# A nanobody against a HicB-like antitoxin domain, edit by edit

The target is the HicB-like antitoxin domain-containing protein of a toxin-antitoxin system from a Clostridiales bacterium; the sequence shown may be one domain of it.

Target: MKKFTYPAVLFYDDEEKCYIIAMFDIGLVTSGETVEQAHNNAREMLDAYLECAYAFETDIPEPSSFDIVCKTHPKEMCVLVESTLNDKNKAV

Starting nanobody, numbered sequentially along the chain: QVQLQESGGGLVQAGGSLRLSCAASGSISGTGVRTWYRQAPGKQREWVATMKSNGETLYASSVEGRFTLSRDNAKNTVYLQMNSLKPEDTAVYYCNLFKERQYYWGQGTQVTVSS

Co-folded model of the target and the binder:
């Protein structure tokens, strides 16, 4: 059982009227109606990504520095996305 | 009904360049959020770059400085200019459009970079 925490950027898209959240290291982008929903959707995608990576034994990228991501993305909100514990993945 | 078509893939030597196109057809109001992904054999799909609806761009660390997004709103097309290509850029490149709470995907275009 290993948790991963990845930096992400989150922004509001005025045309689509929703929040977009992107995790650069693992190449995941999703959205939500609120900041909380976008963040939760990102965590769900991260959990699915890790489940797939464990099942197929693919490499899991090292997280980038949160501070560096924040400095390079001043127009976006920086957040951390942490995977949840999954006893199902641990047991298999 | 919105359809996406990628084009511009091919075989190129390391250090070379390619320009991918992602054309959207159908009834679309506005530009949406356009994203490029890629998937190499044996690897998971990886985000490459995103163009926000306002035209601002975000790039994955692995391609920043080498890849550039641009768009032609009259043709409803987003371009990915890929310079200084490396063998590790070899993948099928997919275009995604996020518009009106829906995701649309193209079929992908193969990019192969030989050493």
């Amino acid at each position: 059982m290993k948790k991963f925490t990845y930096p992400a950027v989150l922004f509001y898209d005025d045309e689509e009227k929703c929040y977009i959240i992107a995790m650069f290291d693992i190449g995941l982008v999703t959205s939500g109606e609120t900041v909380e929903q976008a963040h939760n959707n990102a965590r769900e995608m991260l959990d699915a990504y890790l489940e797939c990576a464990y099942a197929f034994e693919t490499d899991i990228p090292e997280p980038s520095s949160f501070d560096i991501v924040c400095k390079t993305h001043p127009k976006e909100m920086c957040v951390l996305v942490e995977s949840t514990l999954n006893d199902k993945n641990k047991a298999v | 009904q919105v359809q996406l078509q990628e084009s511009g893939g091919g075989l190129v030597q390391a250090g070379g360049s390619l320009r991918l196109s992602c054309a959207a057809s159908g009834s679309i109001s506005g530009t949406g959020v356009r994203t490029w992904y890629r998937q190499a054999p044996g690897k998971q799909r990886e985000w490459v770059a995103t163009m926000k609806s306002n035209g601002e761009t975000l790039y994955a660390s692995s391609v920043e400085g080498r890849f550039t997004l641009s768009r032609d709103n009259a043709k409803n097309t987003v371009y990915l200019q890929m310079n200084s290509l490396k063998p590790e850029d070899t993948a099928v490149y997919y275009c995604n459009l996020f518009k009106e709470r829906q995701y649309y995907w193209g079929q992908g275009t193969q990019v192969t970079v030989s050493s």

Every structure and every effect on binding below is a plausible estimate from a structure prediction model; nothing here is measured.

## 1. What does S29N in CDR1 do to the starting design?

The edit is predicted to be harmless, with affinity about the same. S29 only grazes the target's E15, and N29 does no more. Both side chains are small, polar and uncharged, so there is probably little to gain or lose at this edge of the interface. The parent stays as it was.

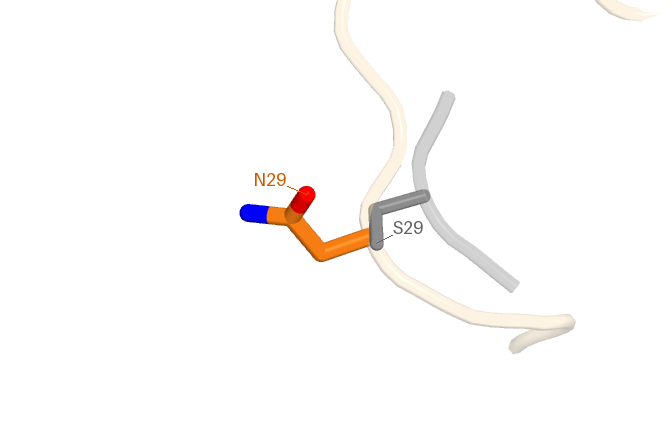
Close-up of S29N, with the old side chain in gray and the new one in orange; no target residue, which would be blue, is close enough to be drawn. Dashes in these pictures mark polar contacts in a single prediction; the discussion ignores those that don't recur across predictions.

## 2. How does the parent fare with T31R in CDR1 + N54R in CDR2 + Y103D in CDR3?

Predicted binding is far stronger, and all three edits carry forward into a new parent. T31 hydrogen-bonds to the target's E15; R31 forms a salt bridge with it instead. N54 has no steady contact, while R54 packs on the target's D14 and pairs with its charge. Y103 gives up a hydrogen bond to the target's S31, and D103 finds nothing in its place. K99 also loses its salt bridge with E15 but still has E16. The likely reason for the gain is two new positive charges facing acidic residues, though the round does not separate the three edits.

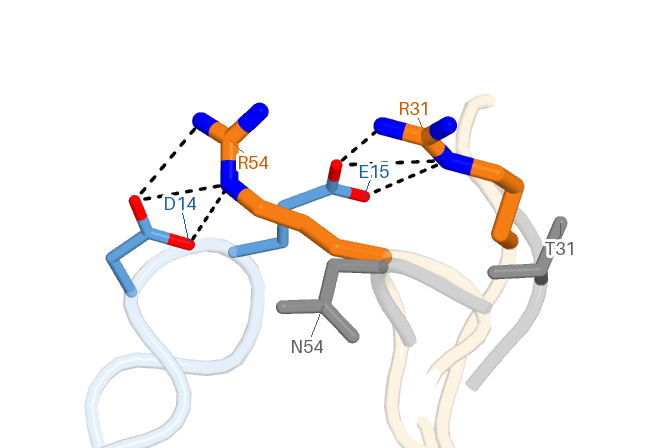
Close-up of T31R and N54R, with the target's D14 and E15.

## 3. What follows from V33N in CDR1 + K52A in CDR2 + K99R in CDR3?

The trio scores far below the parent, which is kept. In the parent, V33 packs on the target's D13 and I20, K52 packs on F11 and pairs with E76, and K99 packs on E16 and pairs with it. With the edits, the model can't place the binder with confidence, so there are no new contacts to compare. K52A removes the positive charge that meets E76, which may contribute, but the blame can't be divided among the three.

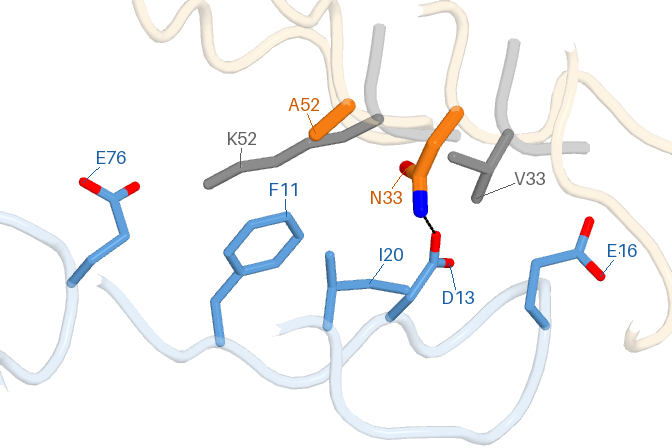
Close-up of V33N and K52A, with the target's F11, D13, E16, I20 and E76.

## 4. Can the parent take R31L in CDR1 + S53A + E56M, both in CDR2?

In silico, this version underperforms the parent by a wide margin and is dropped. R31 bridges to the target's E15. S53 hydrogen-bonds to D13 through both its backbone and its side chain, and packs on E15. E56 pairs with K75, although it also sits near the like-charged E76. No trustworthy arrangement replaces these contacts. All three new side chains are nonpolar, so the edits probably cost the interface charge and hydrogen bonding together.

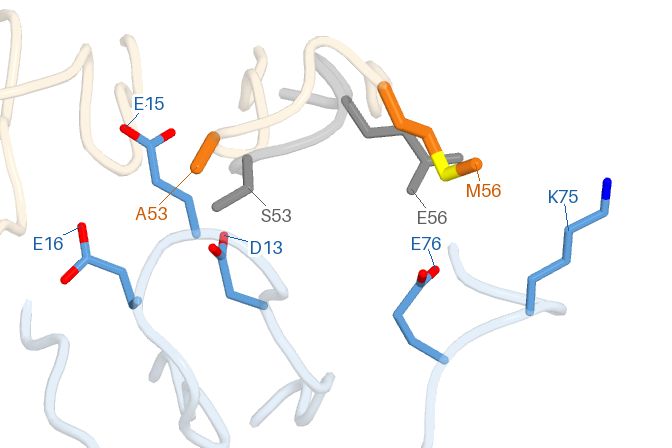
Close-up of S53A and E56M, with the target's D13, E15, E16, K75 and E76.

## 5. What does L58F in CDR2 do on its own?

Predicted affinity decreases sharply, and the parent stands. L58 packs on the target's F11 and F24. F58 keeps F24, swaps F11 for H73, and the whole pose shifts. Framework residue Y37 moves from V29 to G27, and Q44 loses its hydrogen bond to the backbone of Y49 and its packing on C52. F98 does gain packing on S31. The larger aromatic ring may not fit leucine's place in this version of the binder without pushing other contacts aside.

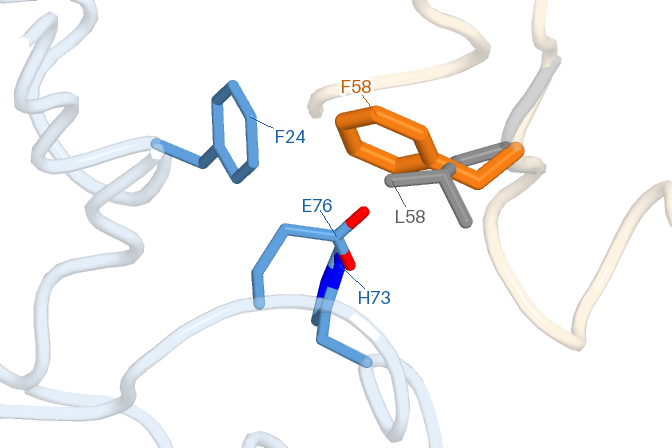
Close-up of L58F, the old binder laid onto the new pose, with the target's F24, H73 and E76.

## 6. Is there a benefit in S53R + R54K, both in CDR2, + K99A in CDR3?

The combination is predicted to be strongly harmful, so the parent remains. R53 does form salt bridges with the target's D13 and E15, but S53's hydrogen bonds to D13 are gone, and R31 loses its own bridge to E15. K54 no longer holds D14, and A99 merely brushes E16. Small gains appear elsewhere: K52 packs on E76, L58 on V9, and S61 hydrogen-bonds to D25. One possible reading is that R53 competes with R31 for the same acidic residue.

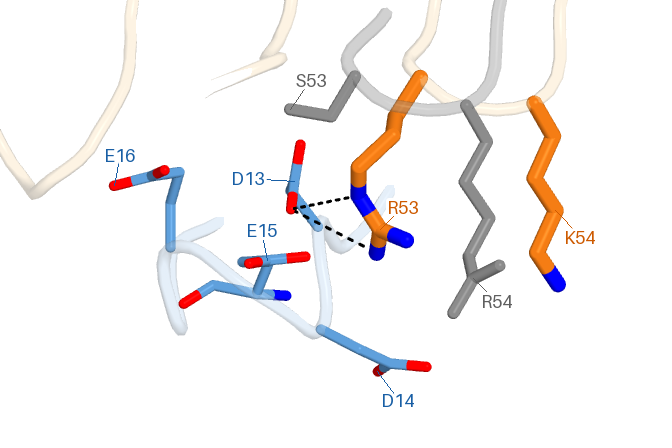
Close-up of S53R and R54K, with the target's D13, D14, E15 and E16.

## 7. What becomes of the parent with G32E in CDR1 + Y59I in CDR2 + R101M in CDR3?

It falls far behind in predicted binding, and none of the edits is kept. Two of these positions matter little by contact: G32 lightly touches the target's E16, and Y59 lightly touches F24. R101 does more, packing on E33 and pairing with its charge. The edited complex has no dependable pose. G32E places a negative charge near the acidic E16, so repulsion may play a part, alongside whatever the other two edits cost.

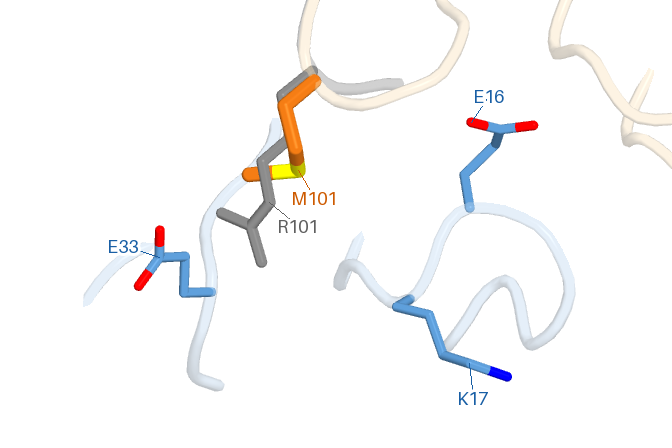
Close-up of R101M, the variant laid onto the earlier design's pose, with the target's E16, K17 and E33.

## 8. How do R31L in CDR1 + S53N + Y59F, both in CDR2, compare with the parent?

They score far below it, and the parent holds. N53 retains a side-chain hydrogen bond to the target's D13 and the packing on E15, but the backbone hydrogen bond at this position disappears. L31 has only a faint touch on E15 where R31 has a salt bridge. F59 grazes F24 just as Y59 does. K99 picks up a salt bridge with E15, which evidently doesn't make up the difference. An uncharged leucine can't pair with E15, and that may account for part of the drop.

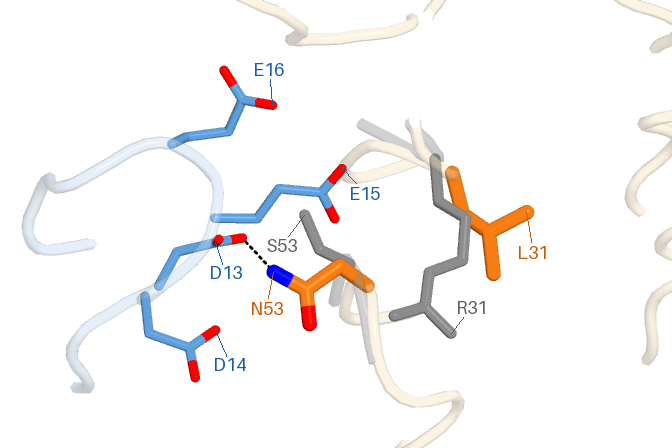
Close-up of S53N and R31L, with the target's D13, D14, E15 and E16.

## 9. What do V33R in CDR1 + K52Q in CDR2 + F98L in CDR3 bring?

A large predicted loss; the parent is unchanged. V33 packs on the target's D13 and I20, K52 packs on F11 and bridges to E76, and F98 packs on C18. The model finds no reliable home for the edited binder. Glutamine is polar but uncharged, so K52Q can't keep the salt bridge with E76. That is a plausible cost, though the other two edits may matter as much.

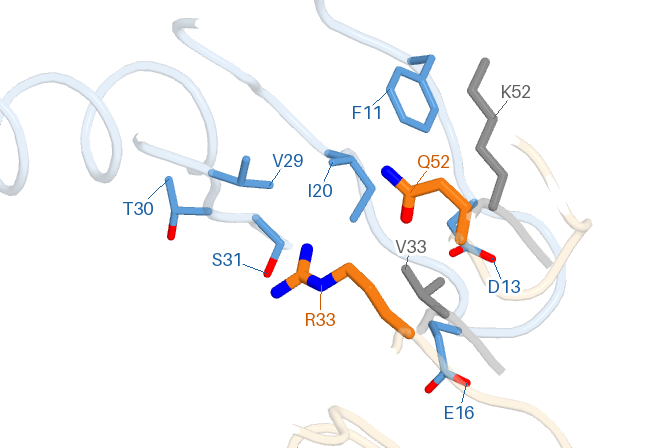
Close-up of V33R and K52Q, with the target's F11, D13, E16, I20, V29, T30 and S31.

## 10. What if position 58 in CDR2 shrinks, with L58A alone?

Predicted binding is far weaker, and the edit is discarded. L58's packing on the target's F11 and F24 vanishes, and A58 only skims T72 and H73. The pose shifts too: V33 now packs on F11, Q44 on P61 and W47 on H73, while Y37 loses V29 and Q44 loses Y49. Alanine is probably too small to fill the space between the binder and the two phenylalanines, and the new contacts don't compensate.

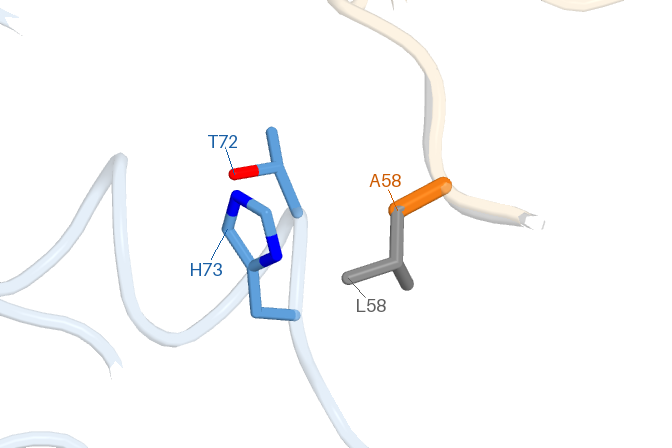
Close-up of L58A, the old binder laid onto the new pose, with the target's T72 and H73.

## 11. Does the parent tolerate K52N + R54Y, both in CDR2, + E100P in CDR3?

Not according to the prediction, which puts this version far below the parent. K52 packs on the target's F11 and pairs with E76; R54 packs on D14 and pairs with it; E100 makes a backbone hydrogen bond to E16. None of these can be traced in the variant, whose placement is uncertain. Two positive charges facing acidic residues are removed at once, a likely part of the cost, but E100P isn't tested separately. The parent carries on.

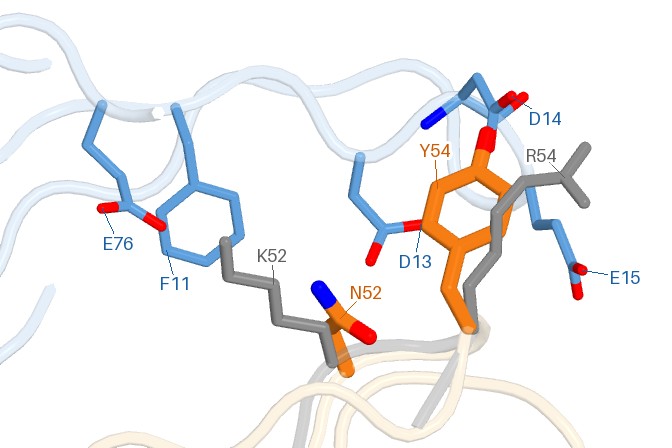
Close-up of R54Y and K52N, the variant laid onto the earlier design's pose, with the target's F11, D13, D14, E15 and E76.

## 12. What does V33I in CDR1 do by itself?

It outperforms the parent in silico and becomes the new parent. V33 packs on the target's D13 and I20; I33 keeps both and adds packing on E16. Isoleucine is slightly larger than valine and just as nonpolar, so it may simply cover a little more of the surface around I20. As the only edit in the round, it accounts for the whole gain.

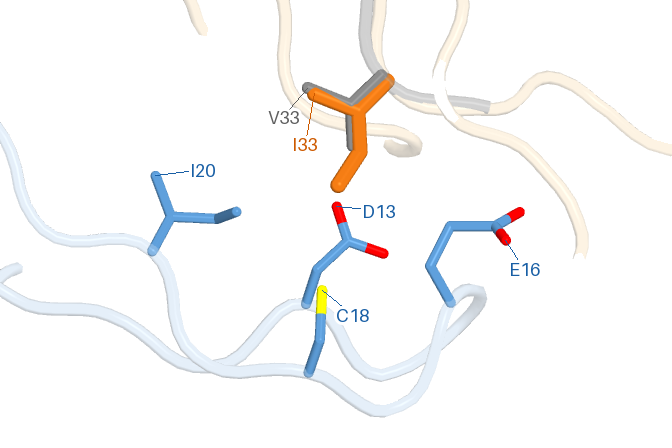
Close-up of V33I, with the target's D13, E16, C18 and I20.

## 13. How does the new parent respond to I33M in CDR1 + R54K in CDR2 + K99R in CDR3?

Predicted affinity decreases, plainly but less drastically than in many rounds, and the parent is kept. M33 still packs on the target's D13 and I20 but lets go of E16. K54 holds its salt bridge with D14 while losing the packing there and both contacts with E15. R99 stays paired with E16 but no longer packs on it. Every charge is preserved, so the loss may come from poorer packing, with no way to say at which position.

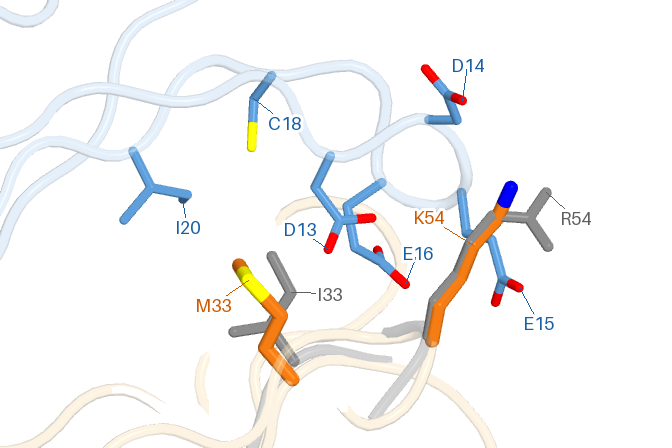
Close-up of I33M and R54K, with the target's D13, D14, E15, E16, C18 and I20.

## 14. What happens with S53Q in CDR2 + F98Y + R101K, both in CDR3?

This set is predicted to be very harmful, and the parent remains in place. S53 hydrogen-bonds to the target's D13 and packs on E15, F98 packs on C18, and R101 bridges to E33. No convincing pose emerges for the variant. R101K keeps its charge and F98Y its ring, whereas S53Q puts a longer side chain where a small one sits, so crowding there is one possible cause.

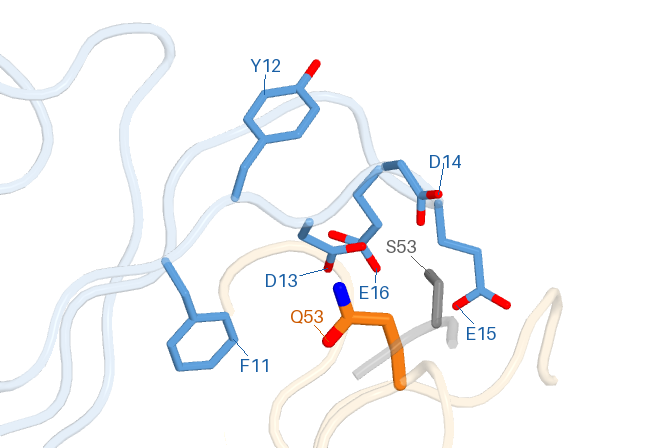
Close-up of S53Q, with the target's F11, Y12, D13, D14, E15 and E16.

## 15. What do L58F in CDR2 + F98W + Q102G, both in CDR3, do together?

Together they score above the parent, and all three are carried forward. F58 trades the target's F11 for H73 and E76 while keeping F24. W98 packs on E16, I20, V29, T30 and S31, where F98 has only C18. Residue 102 has no steady contact before or after. The pose shifts: I33 reaches F11 but leaves E16, and Y37 moves from V29 to F24 and G27. The broad tryptophan probably helps by covering more surface, yet the round can't say how much each edit contributes.

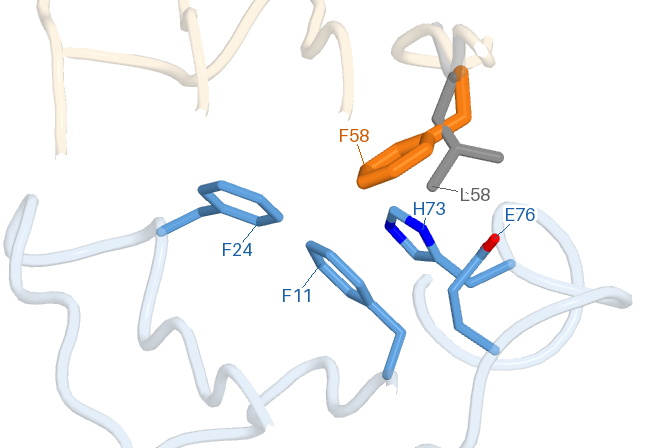
Close-up of L58F, the old binder laid onto the new pose, with the target's F11, F24, H73 and E76.

## 16. Is the parent improved by I33V in CDR1 + T50Y + R54K, both in CDR2?

No: predicted binding is far weaker, and the parent stays. T50 barely reaches the target's F24, whereas Y50 packs on F11 and I20 and hydrogen-bonds to D13. Meanwhile V33 loses the packing I33 has on F11 and D13, and K54 loses D14. The pose also shifts, with Y37 leaving F24 and G27 for V29. The bulky tyrosine may be taking over surface that residue 33 otherwise covers, so its new contacts come at a price.

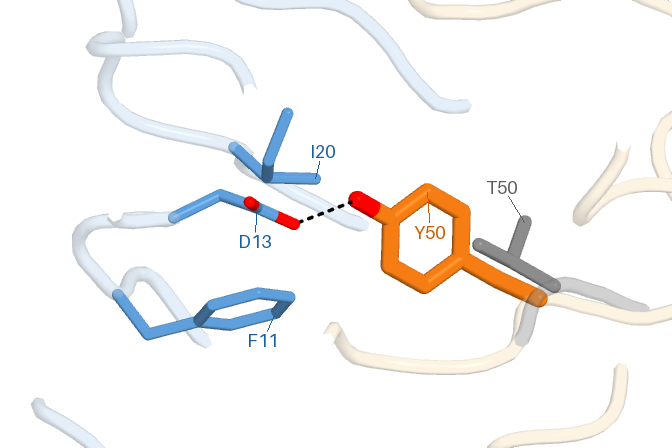
Close-up of T50Y, the old binder laid onto the new pose, with the target's F11, D13 and I20.

## 17. Can another nonpolar side chain serve at position 58 in CDR2, with F58I alone?

The prediction says it serves far less well, and F58 is retained. F58 packs on the target's F24, H73 and E76; I58 keeps only F24. I33 also loses its packing on F11. Isoleucine is nonpolar but smaller and has no aromatic ring, which probably explains the shorter reach.

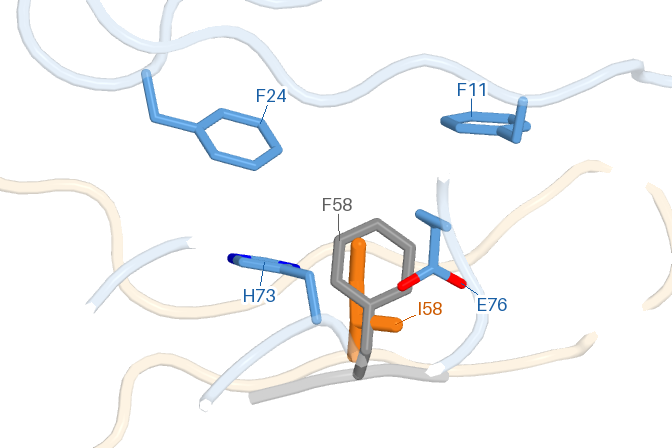
Close-up of F58I, with the target's F11, F24, H73 and E76.

## 18. What do three tyrosines do: R31Y in CDR1 + S53Y + F58Y, both in CDR2?

They leave the design far below the parent, which doesn't change. R31 bridges to the target's E15, S53 hydrogen-bonds to D13 and packs on E15, and F58 packs on F24, H73 and E76. The model offers no steady replacement for any of it. Tyrosine lacks arginine's positive charge, so losing the pairing with E15 may be part of the story; the share due to the other two is unknown.

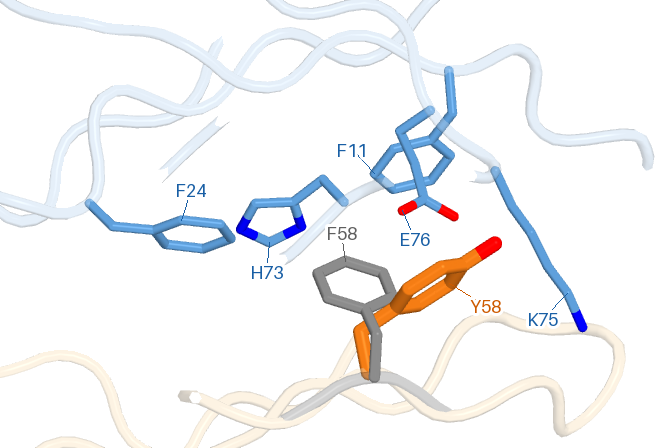
Close-up of F58Y, the variant laid onto the earlier design's pose, with the target's F11, F24, H73, K75 and E76.

## 19. How does the parent cope with S53T + R54L, both in CDR2, + R101S in CDR3?

Poorly: it underperforms by a large margin in silico, and the edits are rejected. S53 holds the target's D13 and packs on E15, R54 packs on D14 and pairs with it, and R101 now only brushes S31. The variant's pose is too uncertain to read. Leucine can't replace the charge that R54 offers D14, a probable cost, while S53T is a smaller change whose effect stays hidden in the mix.

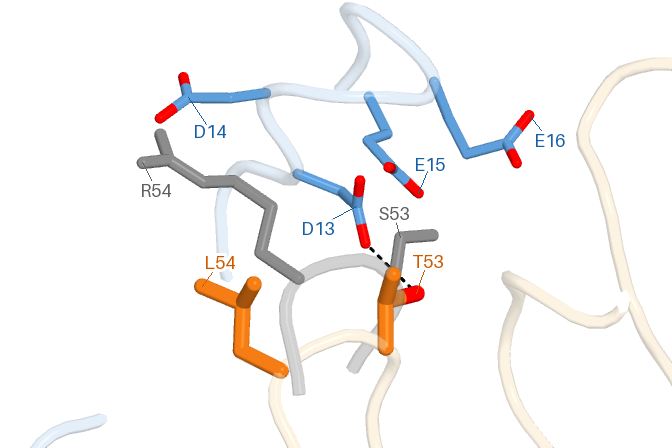
Close-up of S53T and R54L, with the target's D13, D14, E15 and E16.

## What does this target want from a binder?

The best design is the parent from round 15, which carries T31R, V33I, N54R, L58F, F98W, Q102G and Y103D. Its predicted binding is far stronger than that of the starting nanobody.

Final design: QVQLQESGGGLVQAGGSLRLSCAASGSISGRGIRTWYRQAPGKQREWVATMKSRGETFYASSVEGRFTLSRDNAKNTVYLQMNSLKPEDTAVYYCNLWKERGDYWGQGTQVTVSS

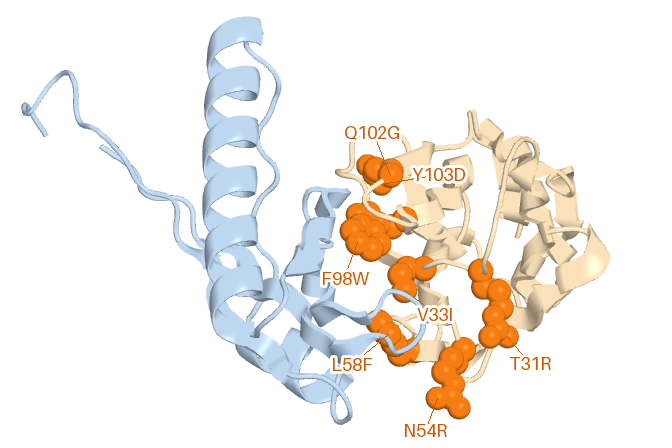
The whole final complex, with the target in pale blue, the binder in pale orange, and the side chains that differ from the start as orange spheres.

The predictions favor positive charge against the target's acidic residues: R31 facing E15, R54 facing D14 and K52 facing E76. Every round that removes one of these charges scores far lower, though always alongside other edits. Lysine at 54 never appears in a successful round, but it is never tested alone.

They also favor nonpolar side chains of the right size. At 33, isoleucine beats valine in a clean comparison; polar, charged and methionine replacements appear only in losing combinations. At 58, the preference depends on context: phenylalanine is harmful alone in an earlier parent, yet belongs to a winning trio later, where isoleucine is a clear step down. At 98, tryptophan arrives with that same trio and covers a wide patch, while leucine and tyrosine occur only in losing sets.

Position 53 seems best left as a small serine beside D13 and E15. Six replacements all fall in losing rounds, but none is isolated. E56, facing K75, and the backbone contact of E100 with E16 also look worth keeping, on thinner evidence.

What to avoid, then, is giving up positive charge near the acidic residues, adding negative charge near E16, and judging an edit by its new contacts alone: R53 and Y50 both gain some in designs predicted to bind far more weakly.